# Designing a nanobody against photosystem reaction center subunit H

The surface this nanobody covers has two parts: a helical face rich in nonpolar side chains, and neighbouring strands that offer charged groups and exposed backbone. The target is photosystem reaction center subunit H from an unclassified Bradyrhizobium, possibly just one domain of it.

Target sequence: MVAVKSRAFCILREFEQAQAELIGKAVALSDGKAGTVERLHLDEFHGLRIELGGHEGRWPVSTIKFAQT

Starting nanobody: DVQLVESGGGSVQAGGSLRLSCAASGKNVRFYIAGWFRQAPGKEREGVAAGNWRTGTTYYADSVKGRFTVSLDNAENTVYLQMNSLKPEDTALYYCAAVIEFYDPSGDYYSQYYWGQGTQVTVSS

Folding the sequences together gives this model.
Amino acid sequence: MVAVKSRAFCILREFEQAQAELIGKAVALSDGKAGTVERLHLDEFHGLRIELGGHEGRWPVSTIKFAQT
Amino acid sequence: DVQLVESGGGSVQAGGSLRLSCAASGKNVRFYIAGWFRQAPGKEREGVAAGNWRTGTTYYADSVKGRFTVSLDNAENTVYLQMNSLKPEDTALYYCAAVIEFYDPSGDYYSQYYWGQGTQVTVSS
Repeated sequence: MVAVKSRAFCILREFEQAQAELIGKAVALSDGKAGTVERLHLDEFHGLRIELGGHEGRWPVSTIKFAQT
Repeated sequence: DVQLVESGGGSVQAGGSLRLSCAASGKNVRFYIAGWFRQAPGKEREGVAAGNWRTGTTYYADSVKGRFTVSLDNAENTVYLQMNSLKPEDTALYYCAAVIEFYDPSGDYYSQYYWGQGTQVTVSS
């Protein structure tokens, strides 16, 4: 109940952080895919996902294994 | 390509009202999650009011509930914050923040986060 009351604020903060930290970065996913994070997507059921250059699809941020600084 | 333009801030006496606006520029864009944060000098930024505009569900900080109303005008692509019964402790820089959806004719879409420059609200006793 309390978590539902604050959900929109949490989504905004998480998206802000991911955008600042990930857009333009080279990453590798847990399945071995690698590429530059080009876009973010907010999935209505599964939350924040990324799109990688050179790959079709959207992957959860939690699958990022390694990110270049 | 998208900008959030905030307006409506200013100075008002305690008990007064102000209406903040946050207009999104751009074509084929919609607010998905959008709302308002505020930050007073020496304090952490806090959430004030926000909505999930796909579902119409709104959320408010306990300190503003019953006094503030967040709303969306889809035709104007603008999110509003109606602030009534203002108190000196509402004094802060108010920021509009949003996840904006971009649609194309094929039905694909993506999201980006945008943050306004802020508009000052000052409430004197």

All structures and outcomes here come from computation, not from measurement. Numbering runs sequentially along each chain rather than by an antibody scheme, and residues belong to the binder unless marked as the target's.

At the start, Ile33, Phe37, Ala50, Tyr59 and Tyr113 lie against the helical face, while CDR3 residues 108 to 111 follow the strands. Each step alters the running best, and its swaps carry forward only where stated.

## Step 1

Problem: Could you tell me whether Gly35Gln with Tyr110Trp improves this binder's predicted affinity?

Solution: No, predicted affinity drops sharply. Gly35 in CDR1 originally grazes target Leu12, and Tyr110 rests against target Arg39. The variant cannot be placed reliably on the target. Both swaps add bulk, so crowding is plausible, but either could be responsible.

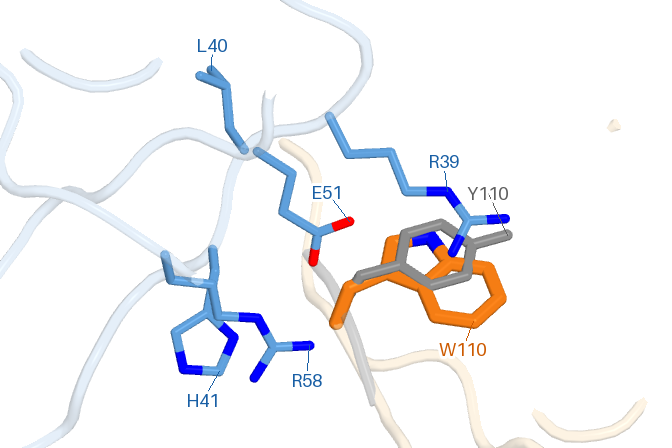
Tyr110Trp laid onto the earlier pose near target Arg39 and His41, with the old side chain gray, the new one orange and target residues blue. Only one of the repeated predictions is pictured each time, with dashes for its possible hydrogen bonds; a bond that most other predictions lack is treated as absent in the text.

## Step 2

Problem: Do Tyr59Phe and Asp108Gln render the binder less effective in the model?

Solution: No, it is predicted to be about equally effective. Without its hydroxyl, residue 59 in CDR2 stays against target Ala8 and trades target Val4 and Lys5 for Ser6. Neutral Gln108 gives up the salt bridge to target Arg58, while Ser111 gains a backbone hydrogen bond with target Leu42. Gains and losses may cancel.

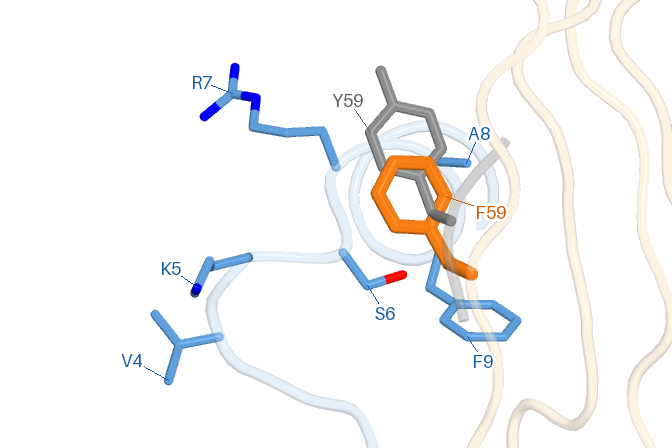
Tyr59Phe beside target Val4, Lys5, Ser6 and Ala8.

## Step 3

Problem: Would you expect Tyr109Ser to loosen this binder's hold?

Solution: No, the predicted hold tightens, and the swap is kept. Tyrosine lies against target His41, whereas serine hydrogen-bonds to it and preserves the backbone bond to target Arg58. A small polar group may suit this histidine better than a ring. Elsewhere, target Glu44 exchanges its salt bridge with binder Arg54 for hydrogen bonds with binder Tyr32 and Asn52.

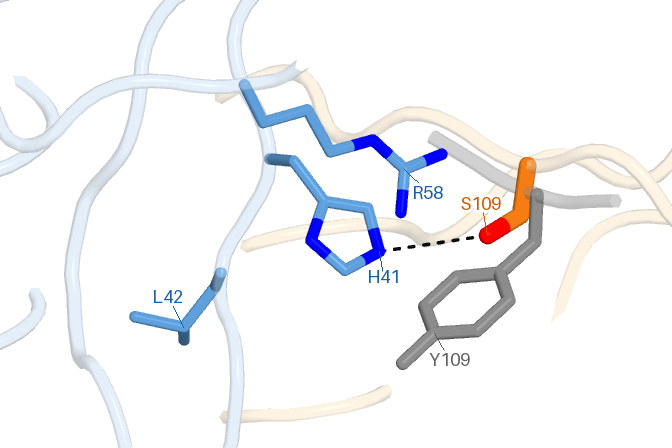
Tyr109Ser beside target His41, Leu42 and Arg58.

## Step 4

Problem: Would ordering Val99Leu give me a better predicted binder than I have now?

Solution: No, a far worse one is predicted. Val99 in CDR3 touches target Phe15 and Leu42, but leucine keeps only the phenylalanine contact. Hydrogen bonds to target His41 and Glu44 also disappear. Both side chains are nonpolar, so shape is the likely issue: leucine branches farther from the backbone and may displace its neighbours.

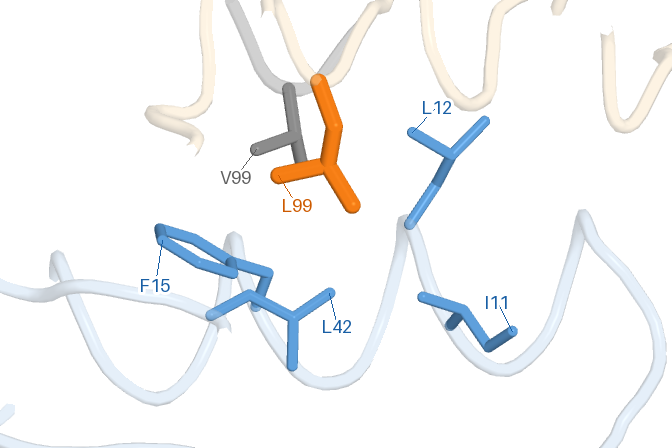
Val99Leu among target Ile11, Leu12, Phe15 and Leu42.

## Step 5

Problem: Where does the variant with Asn52Asp and Tyr113Val stand relative to the running best?

Solution: Far behind in predicted binding, with no dependable pose. Beforehand, Asn52 in CDR2 hydrogen-bonds to target Glu44, and Tyr113 spreads across target Leu12, Phe15 and Glu16. Valine probably cannot cover that much helix, although this pair alone cannot separate the loss of the ring from the added charge.

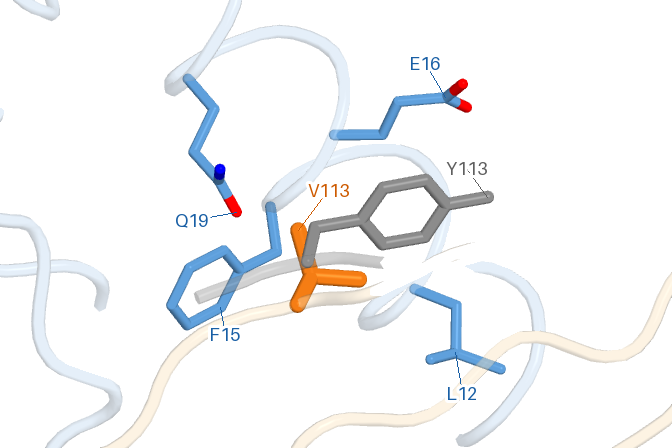
Tyr113Val beside target Leu12, Phe15, Glu16 and Gln19.

## Step 6

Problem: Could you tell me whether Gly35Lys with Gly51Phe improves affinity in the model?

Solution: No, modelled affinity falls steeply, and no convincing complex emerges. Gly35 only brushes target Leu12, and Gly51 in CDR2 has no lasting target contact. Large side chains in place of these glycines could obstruct the helix or disturb the nanobody's own fold.

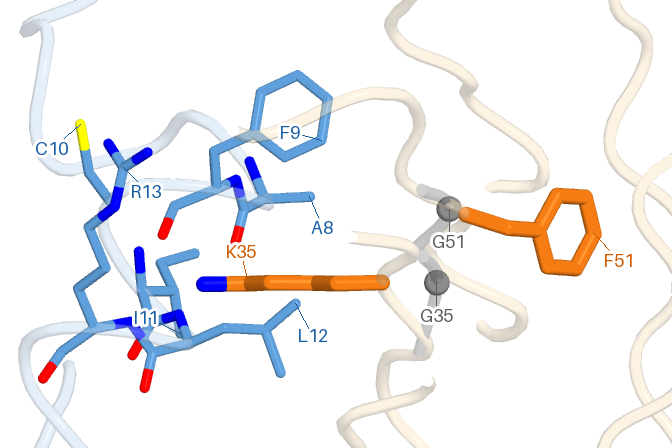
Gly35Lys and Gly51Phe laid onto the earlier pose near target Ala8, Phe9 and Leu12.

## Step 7

Problem: Do Asp108Arg and Ser111Asp render the binder less effective?

Solution: No, it is predicted to be more effective, and both swaps carry forward. Residue 108 switches its salt bridge from target Arg58 to target Glu51, despite the like charges of target Arg39 and Arg58 nearby. Asp111 leaves target His41 but retains contact with target Phe15 and hydrogen bonds to the backbone of target Leu40 and Leu42. Binder Asp104 gains a salt bridge to target Arg39. The new charge pairing may explain the gain, but neither swap is tested alone.

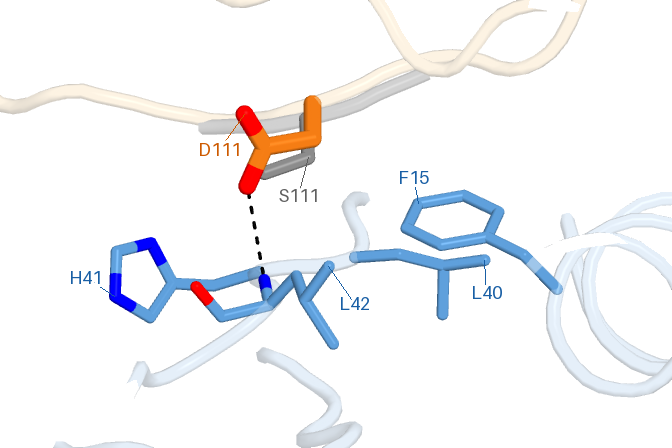
Ser111Asp beside target Phe15, Leu40, His41 and Leu42.

## Step 8

Problem: Would you expect Gly35Glu to loosen the hold on the target?

Solution: Yes, the predicted hold loosens greatly, leaving no trustworthy pose. This swap isolates position 35. Glycine's faint contact with target Leu12 probably marks a tight space, where a side chain has little room and a charge would be costly to bury.

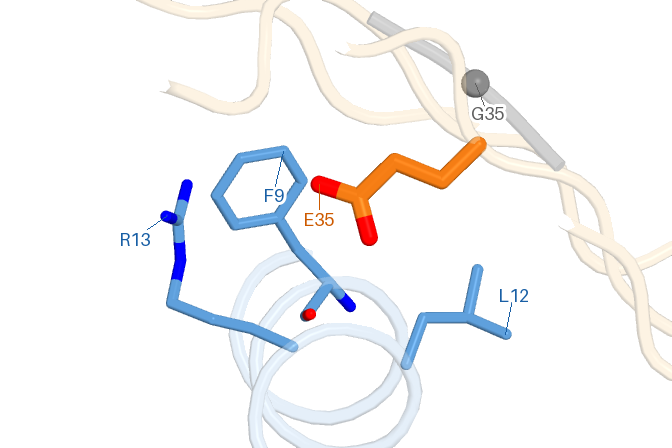
Gly35Glu near target Phe9, Leu12 and Arg13.

## Step 9

Problem: Would ordering Tyr32Asn be expected to give me a better binder?

Solution: No, a roughly equivalent one is predicted. Tyr32 in CDR1 leans on target Leu42 and hydrogen-bonds to its backbone and to target Glu44. The shorter asparagine hardly reaches that leucine, so these contacts appear to contribute little overall.

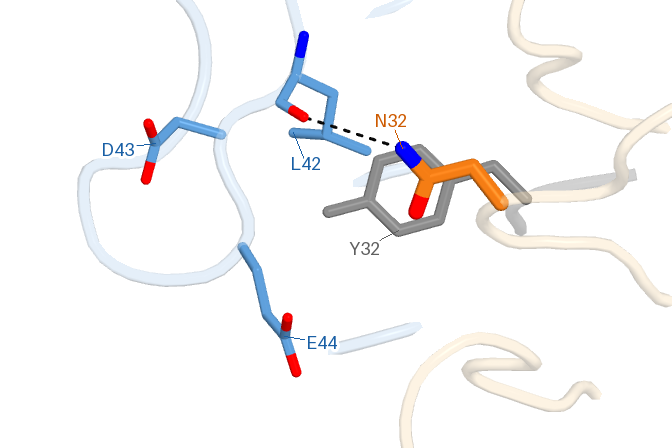
Tyr32Asn beside target Leu42, Asp43 and Glu44.

## Step 10

Problem: Where does Gly35Thr with Arg108Gln stand against the running best?

Solution: Far behind, by prediction, and its placement is uncertain. Glutamine removes the charge that pairs with target Glu51, while threonine adds a branched side chain near target Leu12. Since Gln108 is tolerated in step 2 and position 35 is sensitive in step 8, threonine is the likelier cause.

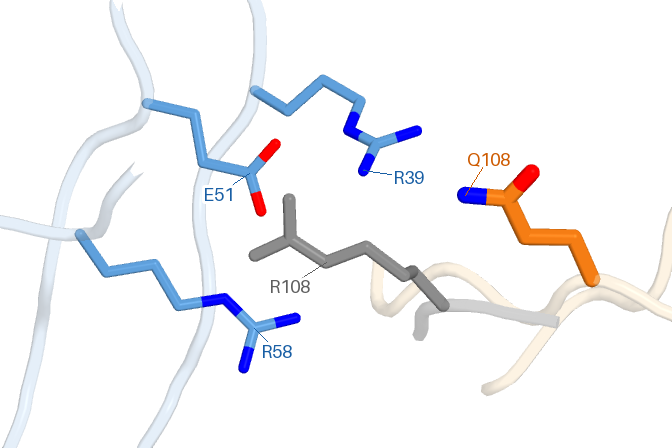
Arg108Gln laid onto the earlier pose near target Arg39, Glu51 and Arg58.

## Step 11

Problem: Could you tell me whether Tyr32Trp with Tyr110Ala improves computed affinity?

Solution: No, computed affinity drops a long way. Tryptophan lies against target Leu42 and Glu44 without tyrosine's hydrogen bonds. Ala110 scarcely reaches target Arg39, which also loses its salt bridge with binder Asp104. Given the tolerance in step 9, the missing ring at 110 is the stronger suspect, though tryptophan's bulk may contribute.

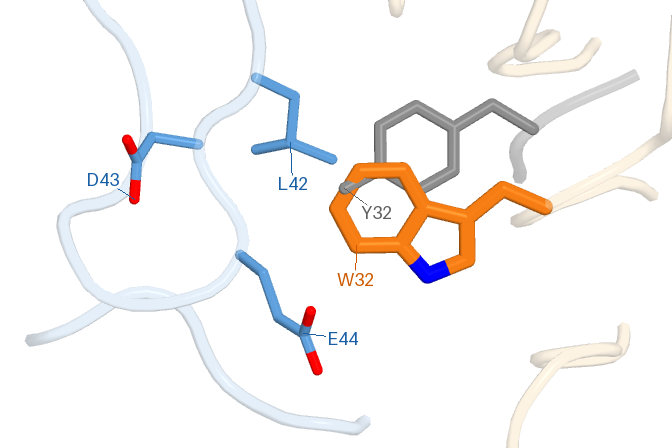
Tyr32Trp beside target Leu42, Asp43 and Glu44.

## Step 12

Problem: Do Val99Ile and Tyr113Phe make the binder less effective?

Solution: No, it is more effective in the model, and both swaps are kept. Isoleucine stays on target Phe15 and also reaches target Leu12, adding a carbon while preserving the early branching that leucine lacks. Phe113 keeps tyrosine's contacts, including the backbone bond to target Gln19, so the hydroxyl looks dispensable. Target Glu16 trades its salt bridge with binder Arg45 for packing and a hydrogen bond with binder Trp115. A snugger fit on the helix is plausible, with credit going to the pair.

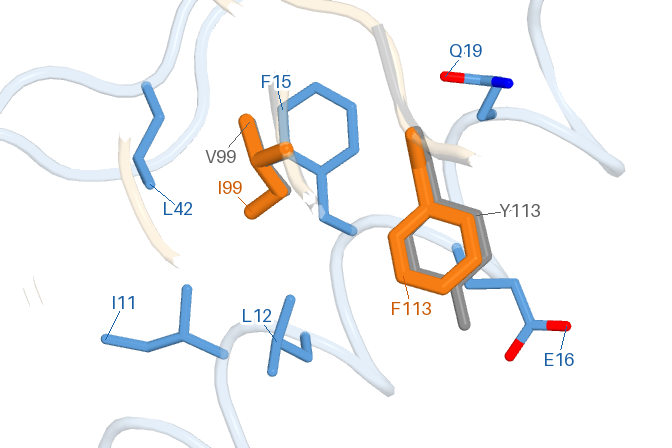
Val99Ile and Tyr113Phe beside target Leu12, Phe15, Glu16 and Gln19.

## Step 13

Problem: Would you expect Asn52Asp alone to loosen the hold?

Solution: No, the modelled hold is essentially unchanged. Residue 52 moves its hydrogen bond from target Glu44 to target His46, a more natural partner for an acid. This points to Tyr113Val as the trouble in step 5, although the surrounding design now differs.

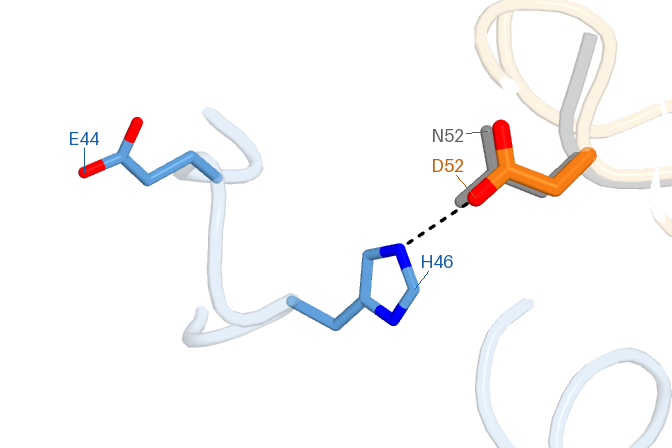
Asn52Asp beside target Glu44 and His46.

## Step 14

Problem: Would ordering Tyr32Ile give me a better predicted binder?

Solution: No, the prediction is about equivalent. Isoleucine's side chain cannot make tyrosine's hydrogen bonds to target Leu42 and Glu44, and only skims the leucine. As with asparagine, losing those contacts seems to cost little.

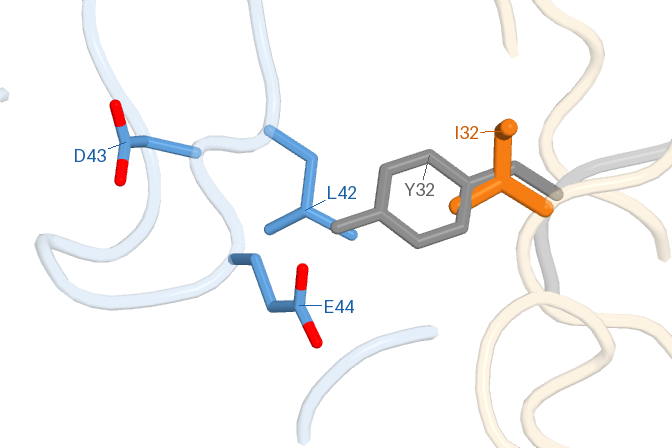
Tyr32Ile beside target Leu42, Asp43 and Glu44.

## Step 15

Problem: Would you please tell me where Phe102Ile stands relative to the running best?

Solution: About level in predicted binding. Neither side chain at this CDR3 position engages the target consistently, which probably explains why the ring is not missed.

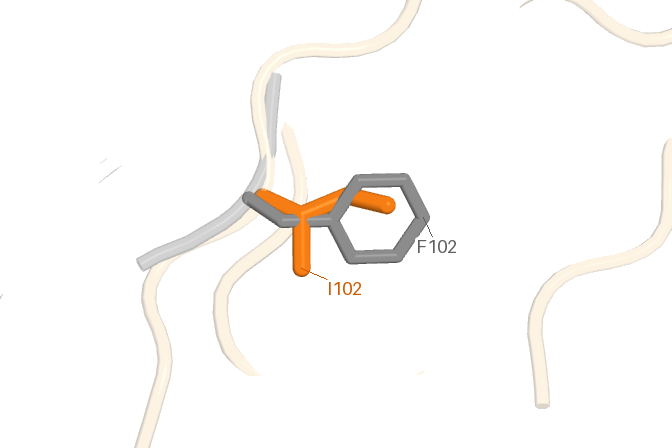
Phe102Ile, with no target residue close enough to draw.

## Step 16

Problem: Could you tell me whether Trp53Phe with Gln112Arg improves predicted affinity?

Solution: No, predicted affinity is steady. Neither ring at 53 in CDR2 makes lasting target contact, and both side chains at 112 in CDR3 merely graze target Phe15 and Gln19. Framework residues Phe37 and Arg45 lose their contacts with target Arg13 at no evident net cost.

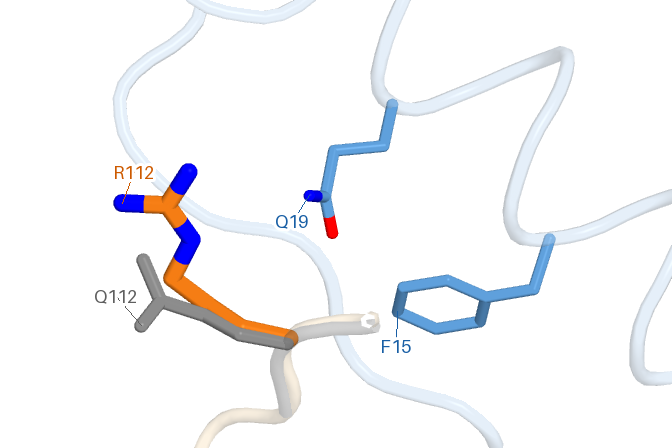
Gln112Arg near target Phe15 and Gln19.

## Step 17

Problem: Does Pro105Ser render the binder less effective?

Solution: No, it is computed to be about as effective. Neither residue has a persistent target partner, and the stiffness that proline lends CDR3 seems unnecessary here.

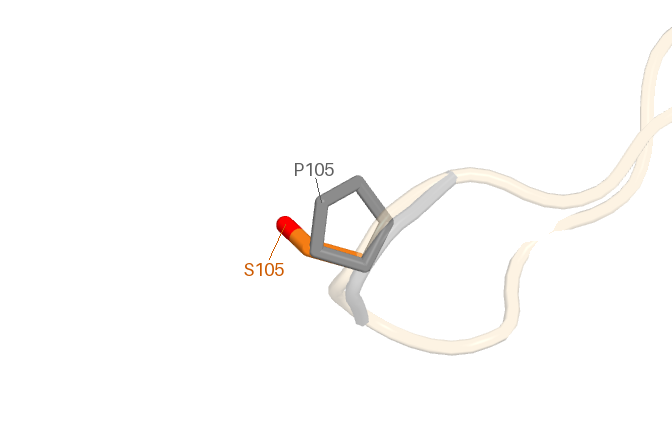
Pro105Ser, with no target residue near enough to show.

## Step 18

Problem: Would you expect Asn52Phe with Tyr59Phe to loosen the hold?

Solution: No, the predicted hold stays much the same. Phe52 replaces the hydrogen bond to target Glu44 with nonpolar contact on target Ala8 and Ile11. Phe59 keeps target Ala8 and shifts from target Ser6 to Val4 and Lys5. Binder Ile33 loses target Ala8, so the packing may simply be redistributed.

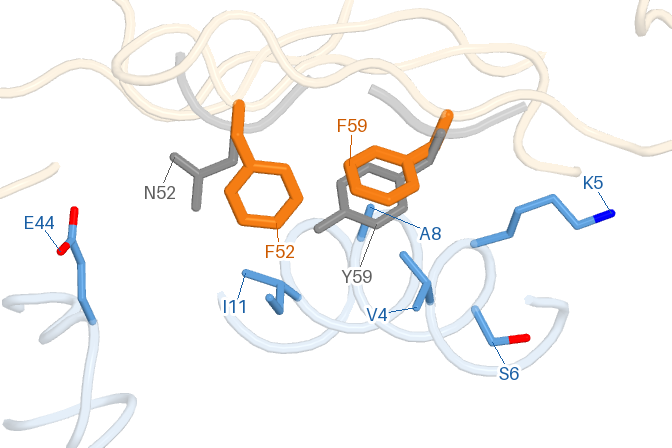
Asn52Phe and Tyr59Phe near target Val4, Lys5, Ala8, Ile11 and Glu44.

## Step 19

Problem: Where does Arg108Tyr stand relative to the running best?

Solution: Roughly level in modelled binding. Tyrosine rests on target Glu51 and hydrogen-bonds to it in place of the salt bridge, while binder Asp104 loses its bridge to target Arg39. The new contacts and reduced repulsion from target Arg58 may compensate.

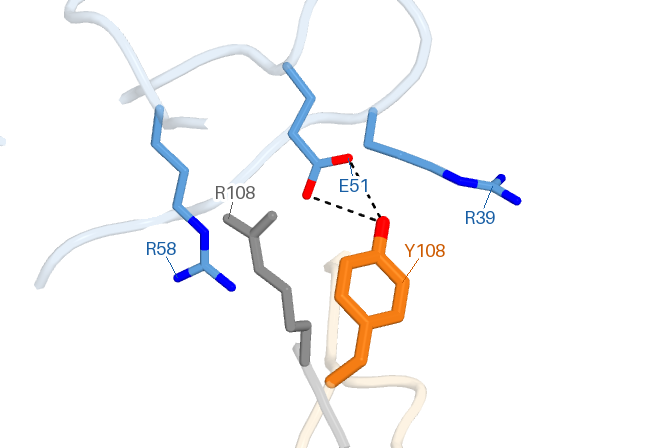
Arg108Tyr beside target Arg39, Glu51 and Arg58.

## The resulting design

The overall best is the design from step 12, carrying Val99Ile, Asp108Arg, Tyr109Ser, Ser111Asp and Tyr113Phe, all in CDR3. It is predicted to bind far better than the start, with a confidently modelled interface.

Final sequence: DVQLVESGGGSVQAGGSLRLSCAASGKNVRFYIAGWFRQAPGKEREGVAAGNWRTGTTYYADSVKGRFTVSLDNAENTVYLQMNSLKPEDTALYYCAAIIEFYDPSGRSYDQFYWGQGTQVTVSS

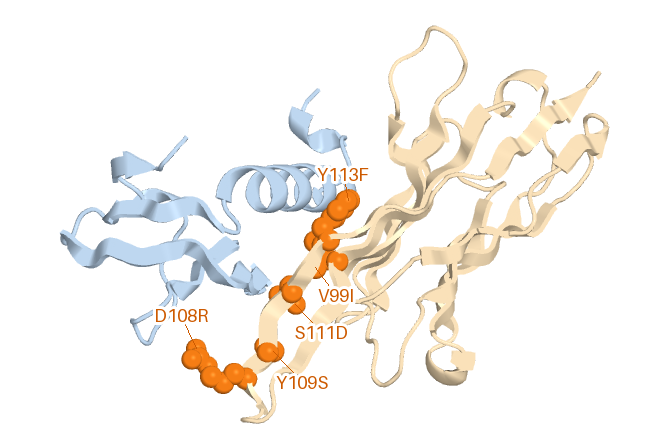
The whole final complex, with the target pale blue, the binder pale orange and side chains that differ from the start as orange spheres.

## What this target wants from a binder

On the helix, the predictions favor close nonpolar cover of target Ala8, Phe9, Leu12 and Phe15. Binder Ile33, Phe37 and Ala50 supply part of it, though none is varied. The rest comes mainly from a beta-branched residue at 99 and an aromatic ring at 113, best as isoleucine and phenylalanine together.

Along the strands, they favor small, polar Ser109, Tyr110 against target Arg39, and Arg108 combined with Asp111. Residue 111 bonds to the backbone of target Leu40 and Leu42, while either arginine or tyrosine at 108 can engage target Glu51. Binder positions 32, 52, 53, 59, 102, 105 and 112 each accept some change without a predicted gain.

The predictions argue against leucine at 99 and, less directly, against small replacements for the rings at 110 and 113. They also favor keeping glycine at 35: every variant tried with a side chain there fares far worse, probably because target Leu12 needs the room.